# Mutating a minibinder against a Thermosporothrix MarR family regulator

The target was a DNA-binding MarR family transcriptional regulator from Thermosporothrix.

Target sequence: MNPRSVDELIHLYHAVLRMMQRPTLQDWLALDITLAQMKMLLLLFHERSLPVSEAAQALGVSAPTASQQIDRLVQAGLVQRIESSLDRRYTLVSLTSAGEQLISNLRQGQKEHVGQWIESLGSDERQQLCMALEVLVRLLTPANDETKQDQ

Starting binder sequence: MGEEYEKILEKMSEKELKELLRRFLKYNAGLPEEEIEKRVKNLGKEQAKERVMIYYLAVEFMNSQ

Backbone model:
Amino acid sequence: MNPRSVDELIHLYHAVLRMMQRPTLQDWLALDITLAQMKMLLLLFHERSLPVSEAAQALGVSAPTASQQIDRLVQAGLVQRIESSLDRRYTLVSLTSAGEQLISNLRQGQKEHVGQWIESLGSDERQQLCMALEVLVRLLTPANDETKQDQ
Amino acid sequence: MGEEYEKILEKMSEKELKELLRRFLKYNAGLPEEEIEKRVKNLGKEQAKERVMIYYLAVEFMNSQ
């Protein structure tokens, strides 16, 4: 009975992480999204809403270029233009609910796929997995004096 | 960040960018070799760079949080 080497365990860990991400990445490969659209959607997901000029500056493009990309995303139903409550001459852009859902599915889709795989395990396998993950959580969690004493 | 990674990609050749994209499609996306070649064979340098950046941003976002 030979334990696996540290290098083999690290390789297995990274392989598992890549395999868990694959279904979500494959769903994204089916989308016909450009880099410019991706950058705009992620910016708006993080910032909630921005004026067009600030979006352009954050993305390093001209205001007309940013406006064109926003128009394409509005036409796709992923972005909306809204009037600022403080100044009606001042137009903000934000994600629609569909745009937010598209971006959040990068994280939520992975969670759903992992959940399906865990549900397919028998109870003994699930317990073995839980015990192994608890070891990893202990090792990777910032230590405090009380945690080390319980081990 | 994405900006630092984008600067690294700007310095790479078309051949290097396509090889990076092939590895991503194989190991991260799990595509078979025939499908990888269909996606990569006819790309130019800028197209390959953009595809690598899209996938990098997607993975970075998935792992943040």

All structures and binding outcomes here were predicted by computer, and none was measured.

1. Predicted affinity following E6R/M62Q turned out far lower than for the parent (the best design so far, here the starting binder). Binder Glu6 had formed a salt bridge with target Lys39, which a positively charged arginine could not replace. Met62, on binder helix 4, had rested against target Gln21, Thr24, Leu25 and Leu106, whereas glutamine only hydrogen-bonded to the Leu106 backbone. Either loss could have outweighed the new polar contacts elsewhere.

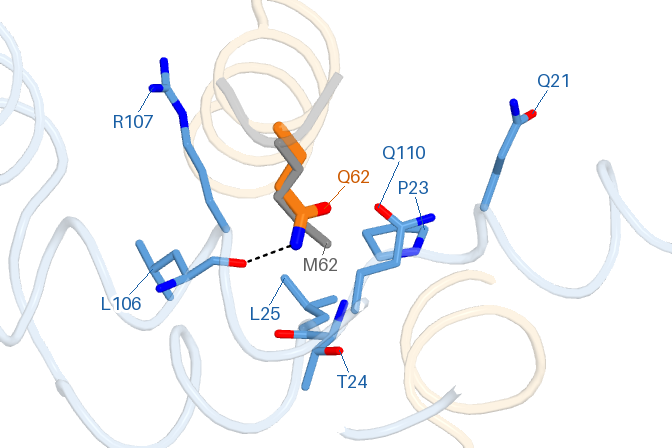
M62Q near target Gln21, Thr24, Leu25 and Leu106, with the old side chain gray, the new one orange and target residues blue. Here and below, any dashes link polar atoms that lie close in one sampled model; the text follows the consensus of the predictions, so the two can differ.

2. There was reason to expect that G2A/I36V made binding stronger, and this variant became the parent. Neither position, on binder helices 1 and 3, touched the target steadily before or after, so contacts did not explain the gain. Alanine favors helices more than glycine does, which may have helped.

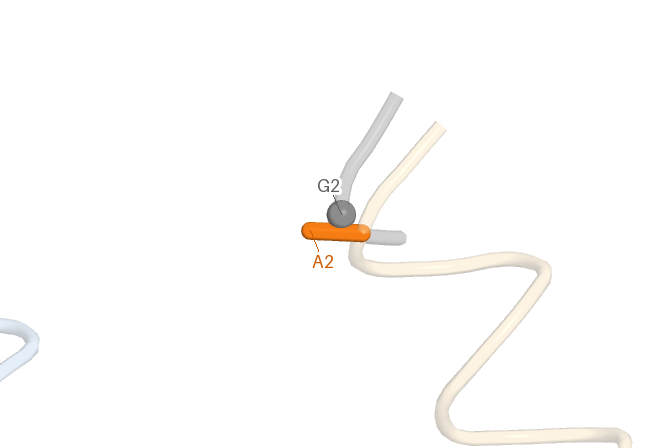
G2A, with no target residue close enough to draw.

3. For N28D/L31S/Y55M/F61W, predicted binding deteriorated sharply. Phe61, on binder helix 4, had nestled among target Leu42, Phe45, His46, Ile103, Leu106 and Arg107. Tryptophan reached target Trp28 but lost His46, Leu106 and the backbone hydrogen bond to Arg107, suggesting a poorer fit. Binder Ser31 traded packing on target Leu29 for a hydrogen bond to Gln26, Met55 added target Leu25, and Asp28 stayed peripheral. No single mutation could be blamed.

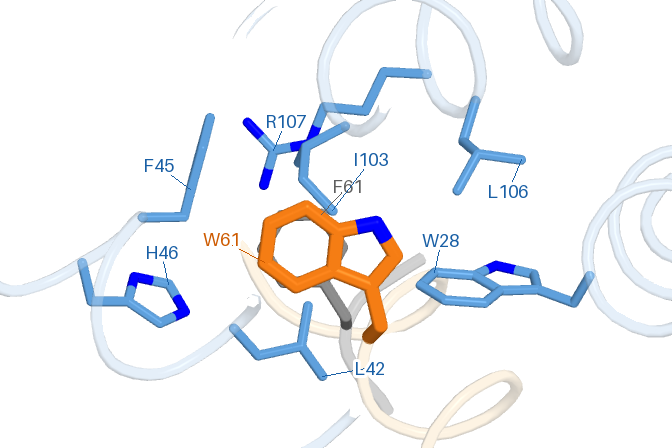
F61W among target Trp28, Leu42, Phe45, His46, Ile103, Leu106 and Arg107.

4. With F61W/S64F in place, the binder was predicted to hold the target much less well. Binder Trp61 retained only target Leu42, Leu106 and Arg107. Binder Ser64 had hydrogen-bonded to Arg107, but phenylalanine, with no hydroxyl, merely grazed it. The extra aromatic bulk apparently bought nothing at this end of helix 4.

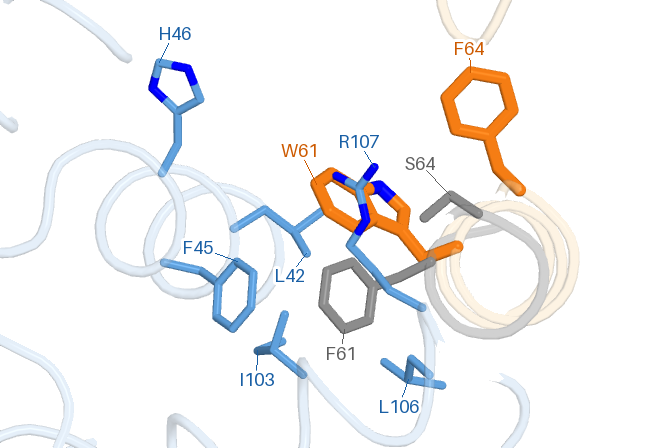
F61W and S64F near target Leu42, Phe45, Leu106 and Arg107.

5. Modelled affinity after Y55H/F61L came out far lower. Binder His55 still met target Leu29, as tyrosine had, but binder Leu61 kept only target Leu42 and Arg107, and the backbone hydrogen bonds to Arg107 disappeared. Leucine seemed to fill this pocket less completely than a phenyl ring, although His55 may also have contributed.

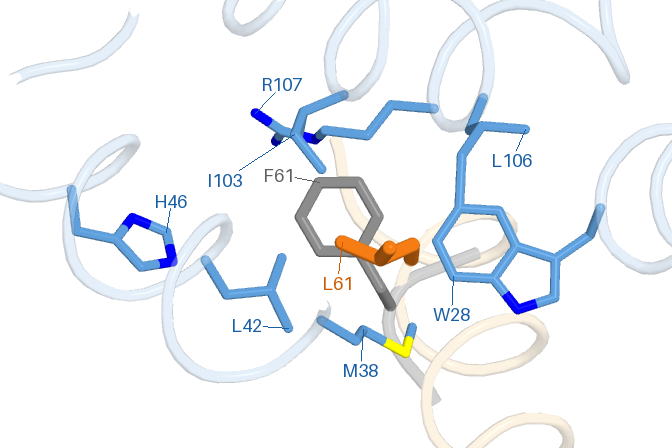
F61L near target Leu42, His46, Ile103, Leu106 and Arg107.

6. L31Y/E50W/Q65Y was expected to make binding much weaker. In the parent, the binder's loop residue Leu31 lay against target Leu29, Glu50 against target Leu35, and terminal Gln65 just brushed target Arg107. The large aromatic replacements may have crowded the interface, but the variant could not be placed reliably enough to tell.

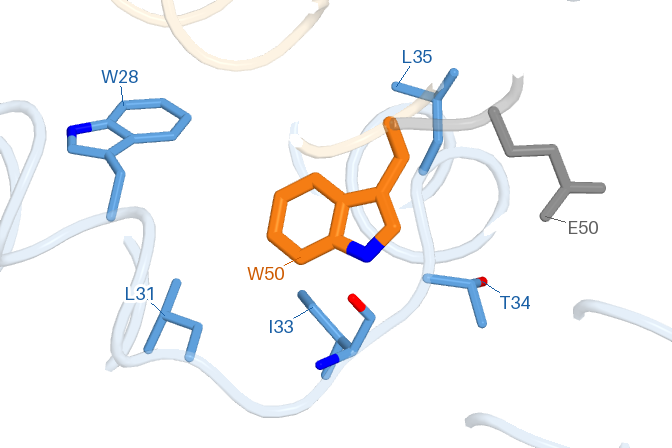
E50W near target Ile33, Thr34 and Leu35.

7. Under L25P/L57F/F61L, computed binding fell far below the parent's, and no trustworthy complex emerged. Binder Leu25 had contacted target Leu29 from helix 2, which proline would probably distort. Binder Leu57 had fitted against target Met38 and Leu42, so changing it together with Phe61 also reshaped the hydrophobic face of helix 4.

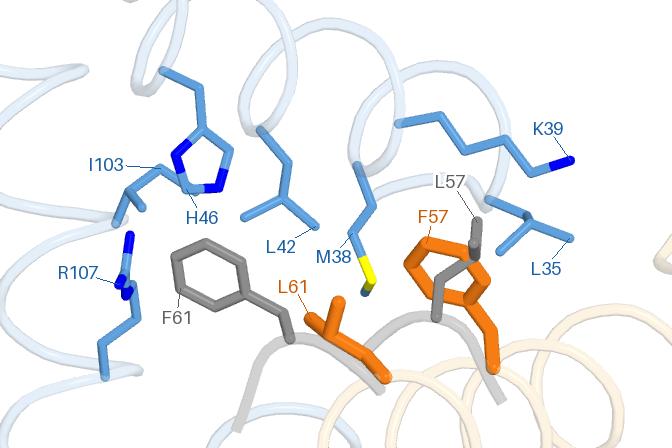
F61L and L57F near target Met38, Lys39, Leu42 and Ile103.

8. Carrying Y55L/Q65N, the binder was predicted to bind about as well as the parent, which was retained. Binder Leu55 contacted target Leu29 as tyrosine had, and Asn65, like glutamine, hardly reached target Arg107. Binder Leu31 shifted from target Leu29 to Gln26. The aromatic ring at position 55 appeared dispensable.

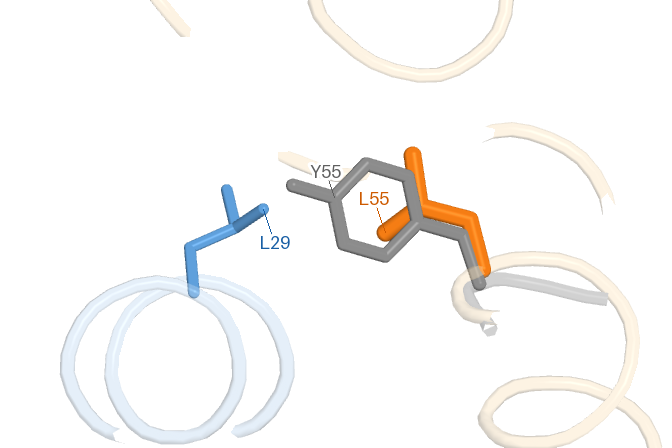
Y55L beside target Leu29.

9. Predicted affinity following N28V/R39K/I54L/Y55E turned out lower. Binder Glu55 lost tyrosine's packing on target Leu29, plausibly because a charge suited that greasy surface poorly. Binder Leu54 added target Met38 to Thr34 and Leu35, while binder Leu57 slid from Met38 to target Lys39. Val28 gained a backbone hydrogen bond to target Arg22, and binder position 39 remained marginal.

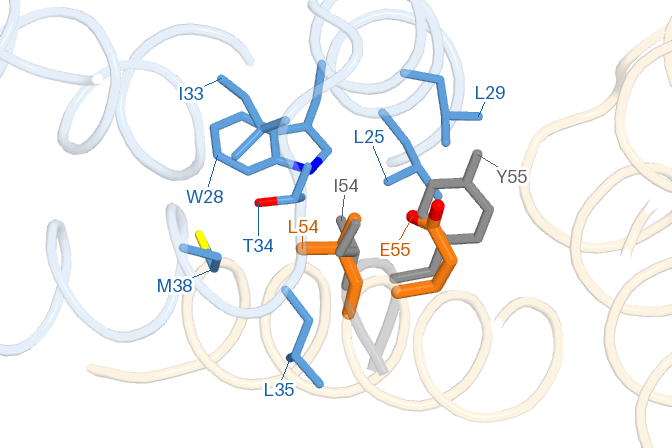
I54L and Y55E near target Trp28, Leu29, Thr34, Leu35 and Met38.

10. There were grounds to expect stronger binding from K11G/K26Y/A58Q, and all three mutations were carried forward. On binder helix 4, Ala58 had touched only target Leu106, whereas glutamine also reached Trp28 and Met38. Binder position 11 stayed away from the target, and position 26 still only skimmed target Arg22. Space filled by the longer Gln58 was the likeliest explanation, though it was not tested alone.

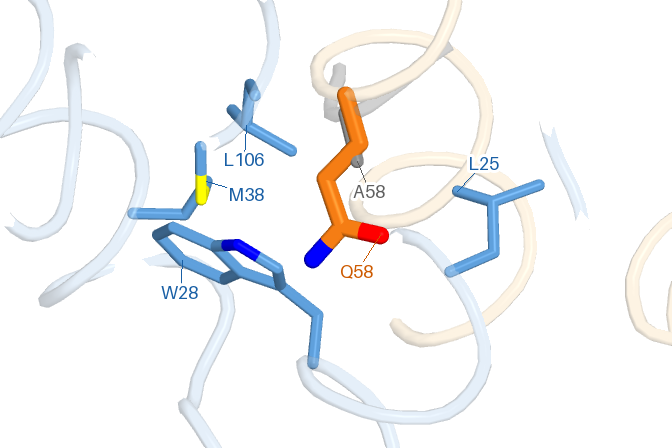
A58Q among target Leu25, Trp28, Met38 and Leu106.

11. With V36I/Q58A/M62I/Q65D, modelled binding deteriorated greatly. Binder Ala58 kept target Trp28 but gave up Met38 and Leu106. Binder Ile62, shorter than methionine and branched, lost target Gln21, Leu25 and Leu106, and neighboring Asn63 lost its hydrogen bond to Gln21. Positions 36 and 65 still made little or no contact, pointing to thinner packing along helix 4 as the probable cause.

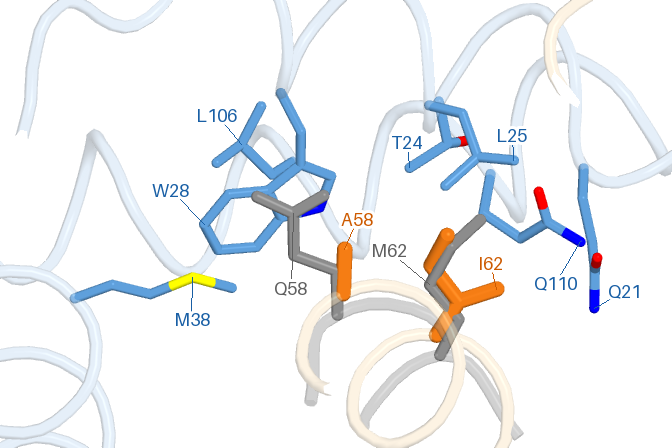
M62I and Q58A near target Gln21, Leu25, Trp28, Met38 and Leu106.

12. With L31Y/I54L in place, the binder was predicted to bind less well. Binder Tyr31 kept target Leu29 and added Gln26. As in variant 9, Leu54 gained target Met38 while binder Leu57 moved from it to target Lys39, and here Ser64 also lost its backbone hydrogen bond to target Arg107. Leucine may have displaced its neighbor, so a new contact was not necessarily a net gain.

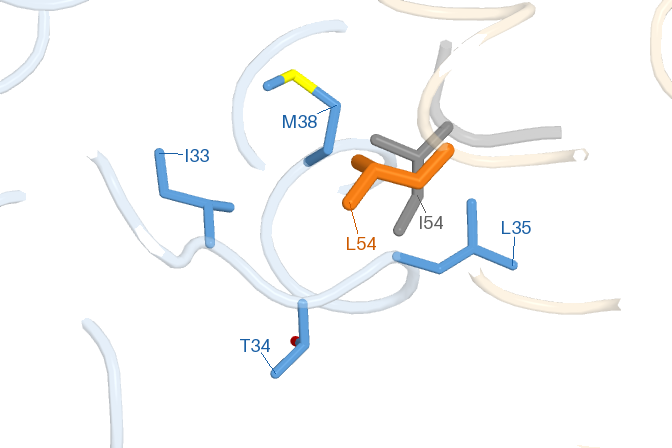
I54L near target Ile33, Thr34, Leu35 and Met38.

13. Computed affinity after L25D/R39Q/I54A/F61A came out far lower, without a dependable binding arrangement. The alanines removed most of the side chains that had covered target Thr34, Leu35 and the pocket around Leu42. Binder Asp25 put a charge where leucine had met target Leu29. These changes probably mattered more than replacing binder Arg39, which had scarcely touched the target.

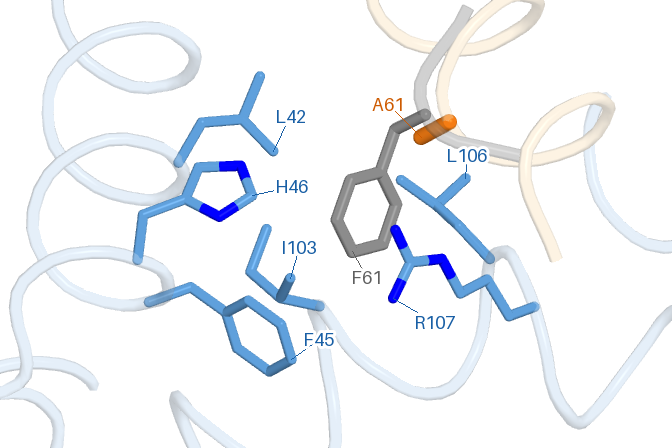
F61A, laid onto the parent's pose, near target Leu42, Phe45, Ile103 and Leu106.

14. F24L/E50I/M62L was expected to weaken binding greatly, and the variant's position on the target was uncertain. Binder Phe24 had contacted target Leu25, Glu50 target Leu35, and Met62 the patch around target Thr24 and Leu106. Every replacement was hydrophobic, suggesting that side-chain shape also mattered, although the mutations could not be separated.

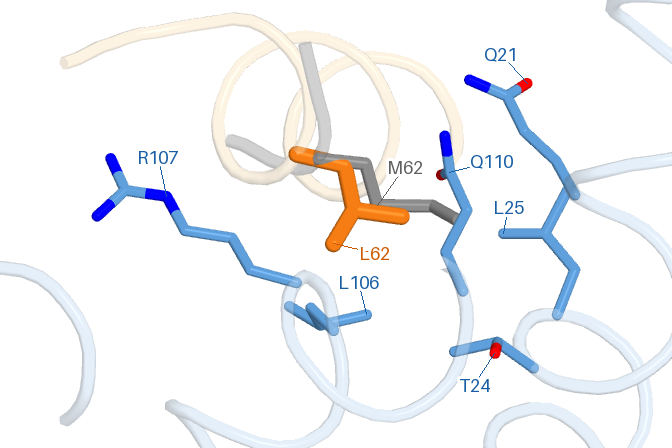
M62L, laid onto the parent's pose, near target Gln21, Thr24, Leu25 and Leu106.

15. For G30Q/V59L, predicted binding declined. Binder Leu59 met target Leu25 just as valine had. In the loop after binder helix 2, Gln30 leaned on target Arg22, which glycine had hardly reached, but binder Tyr27 lost its backbone hydrogen bond to Arg22 and Asn28 left target Arg18. Glycine may have allowed a turn that positioned these neighbors.

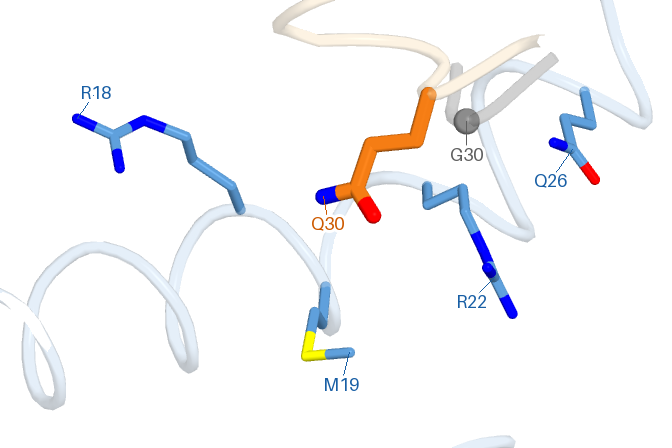
G30Q near target Arg18, Met19, Arg22 and Gln26.

16. Bearing L25K/N28R/A29L/Q58N, the binder was predicted to bind far worse and had no reliable placement. Binder Lys25 and Arg28 put positive charge where the parent had met target Leu29 and Arg18, probably an unfavorable pairing. Leu29 enlarged the binder residue whose backbone had bonded to target Gln26, while Asn58 shortened the side chain that had reached target Trp28, Met38 and Leu106.

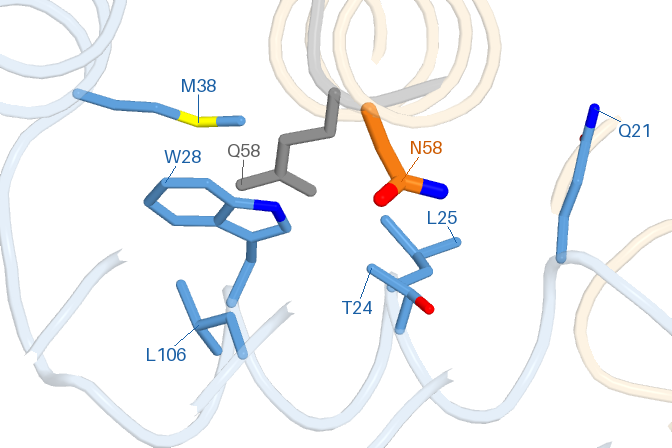
Q58N near target Leu25, Trp28, Met38 and Leu106.

17. Predicted affinity following M1H/E10D/A29V/Y55L turned out higher, and all four mutations were kept. Binder Val29 preserved alanine's backbone hydrogen bond to target Gln26 and added packing against target Leu25 and Gln26. Binder Leu55 no longer touched target Leu29, but binder Arg39 now did. Positions 1 and 10 stayed off the interface. Since Y55L had appeared in the neutral variant 8, Val29 was the more plausible contributor, though it was not isolated.

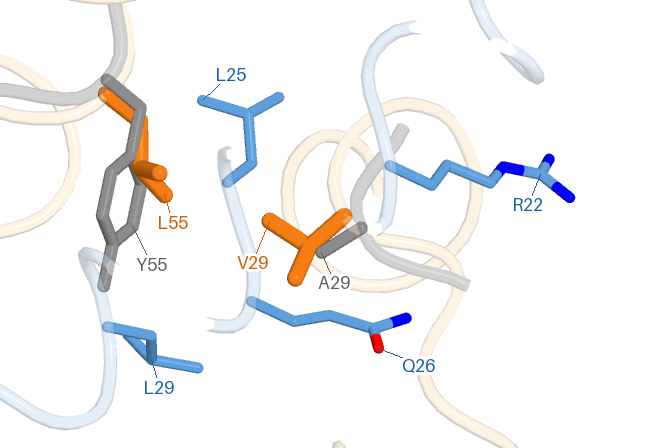
A29V and Y55L near target Arg22, Leu25, Gln26 and Leu29.

Variant 17 was the best design overall, with a confidently modelled interface and far better predicted binding than the start. It carried M1H/G2A/E10D/K11G/K26Y/A29V/I36V/Y55L/A58Q.

Final binder sequence: HAEEYEKILDGMSEKELKELLRRFLYYNVGLPEEEVEKRVKNLGKEQAKERVMILYLQVEFMNSQ

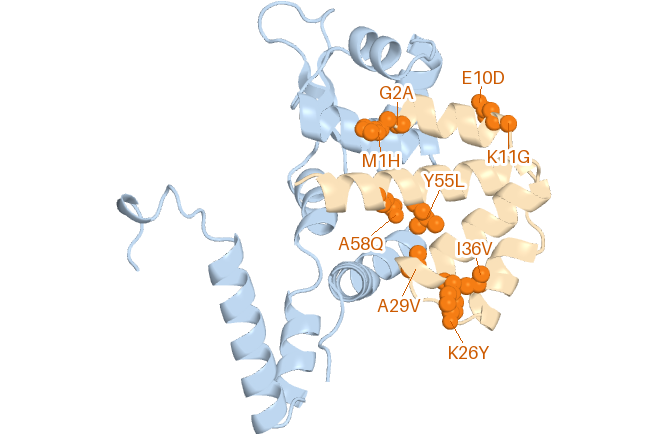
The final complex, with the target pale blue, the binder pale orange and side chains that differ from the start as orange spheres.

The predictions favored a binder whose helix 4 fitted the target's hydrophobic surface closely, although mutations always came in groups, so each preference was an inference. Phenylalanine suited binder position 61, among target Leu42, Phe45 and Ile103, and flexible methionine suited position 62, against target Thr24, Leu25 and Leu106. Every variant replacing either fared far worse. Binder Ile54 and Leu57 covered target Leu35, Met38 and Leu42, while the long Gln58 reached target Trp28. Near helix 2, the predictions favored a compact hydrophobic valine at binder position 29 and glycine at 30.

The polar contacts worth keeping were binder Glu6 with target Lys39, Asn63 with target Gln21, Ser64 with target Arg107, and the backbones of Tyr27 and Val29 with target Arg22 and Gln26. The changes to avoid were charges facing target Leu29, proline in helix 2, leucine at binder position 54, and larger aromatics along helix 4.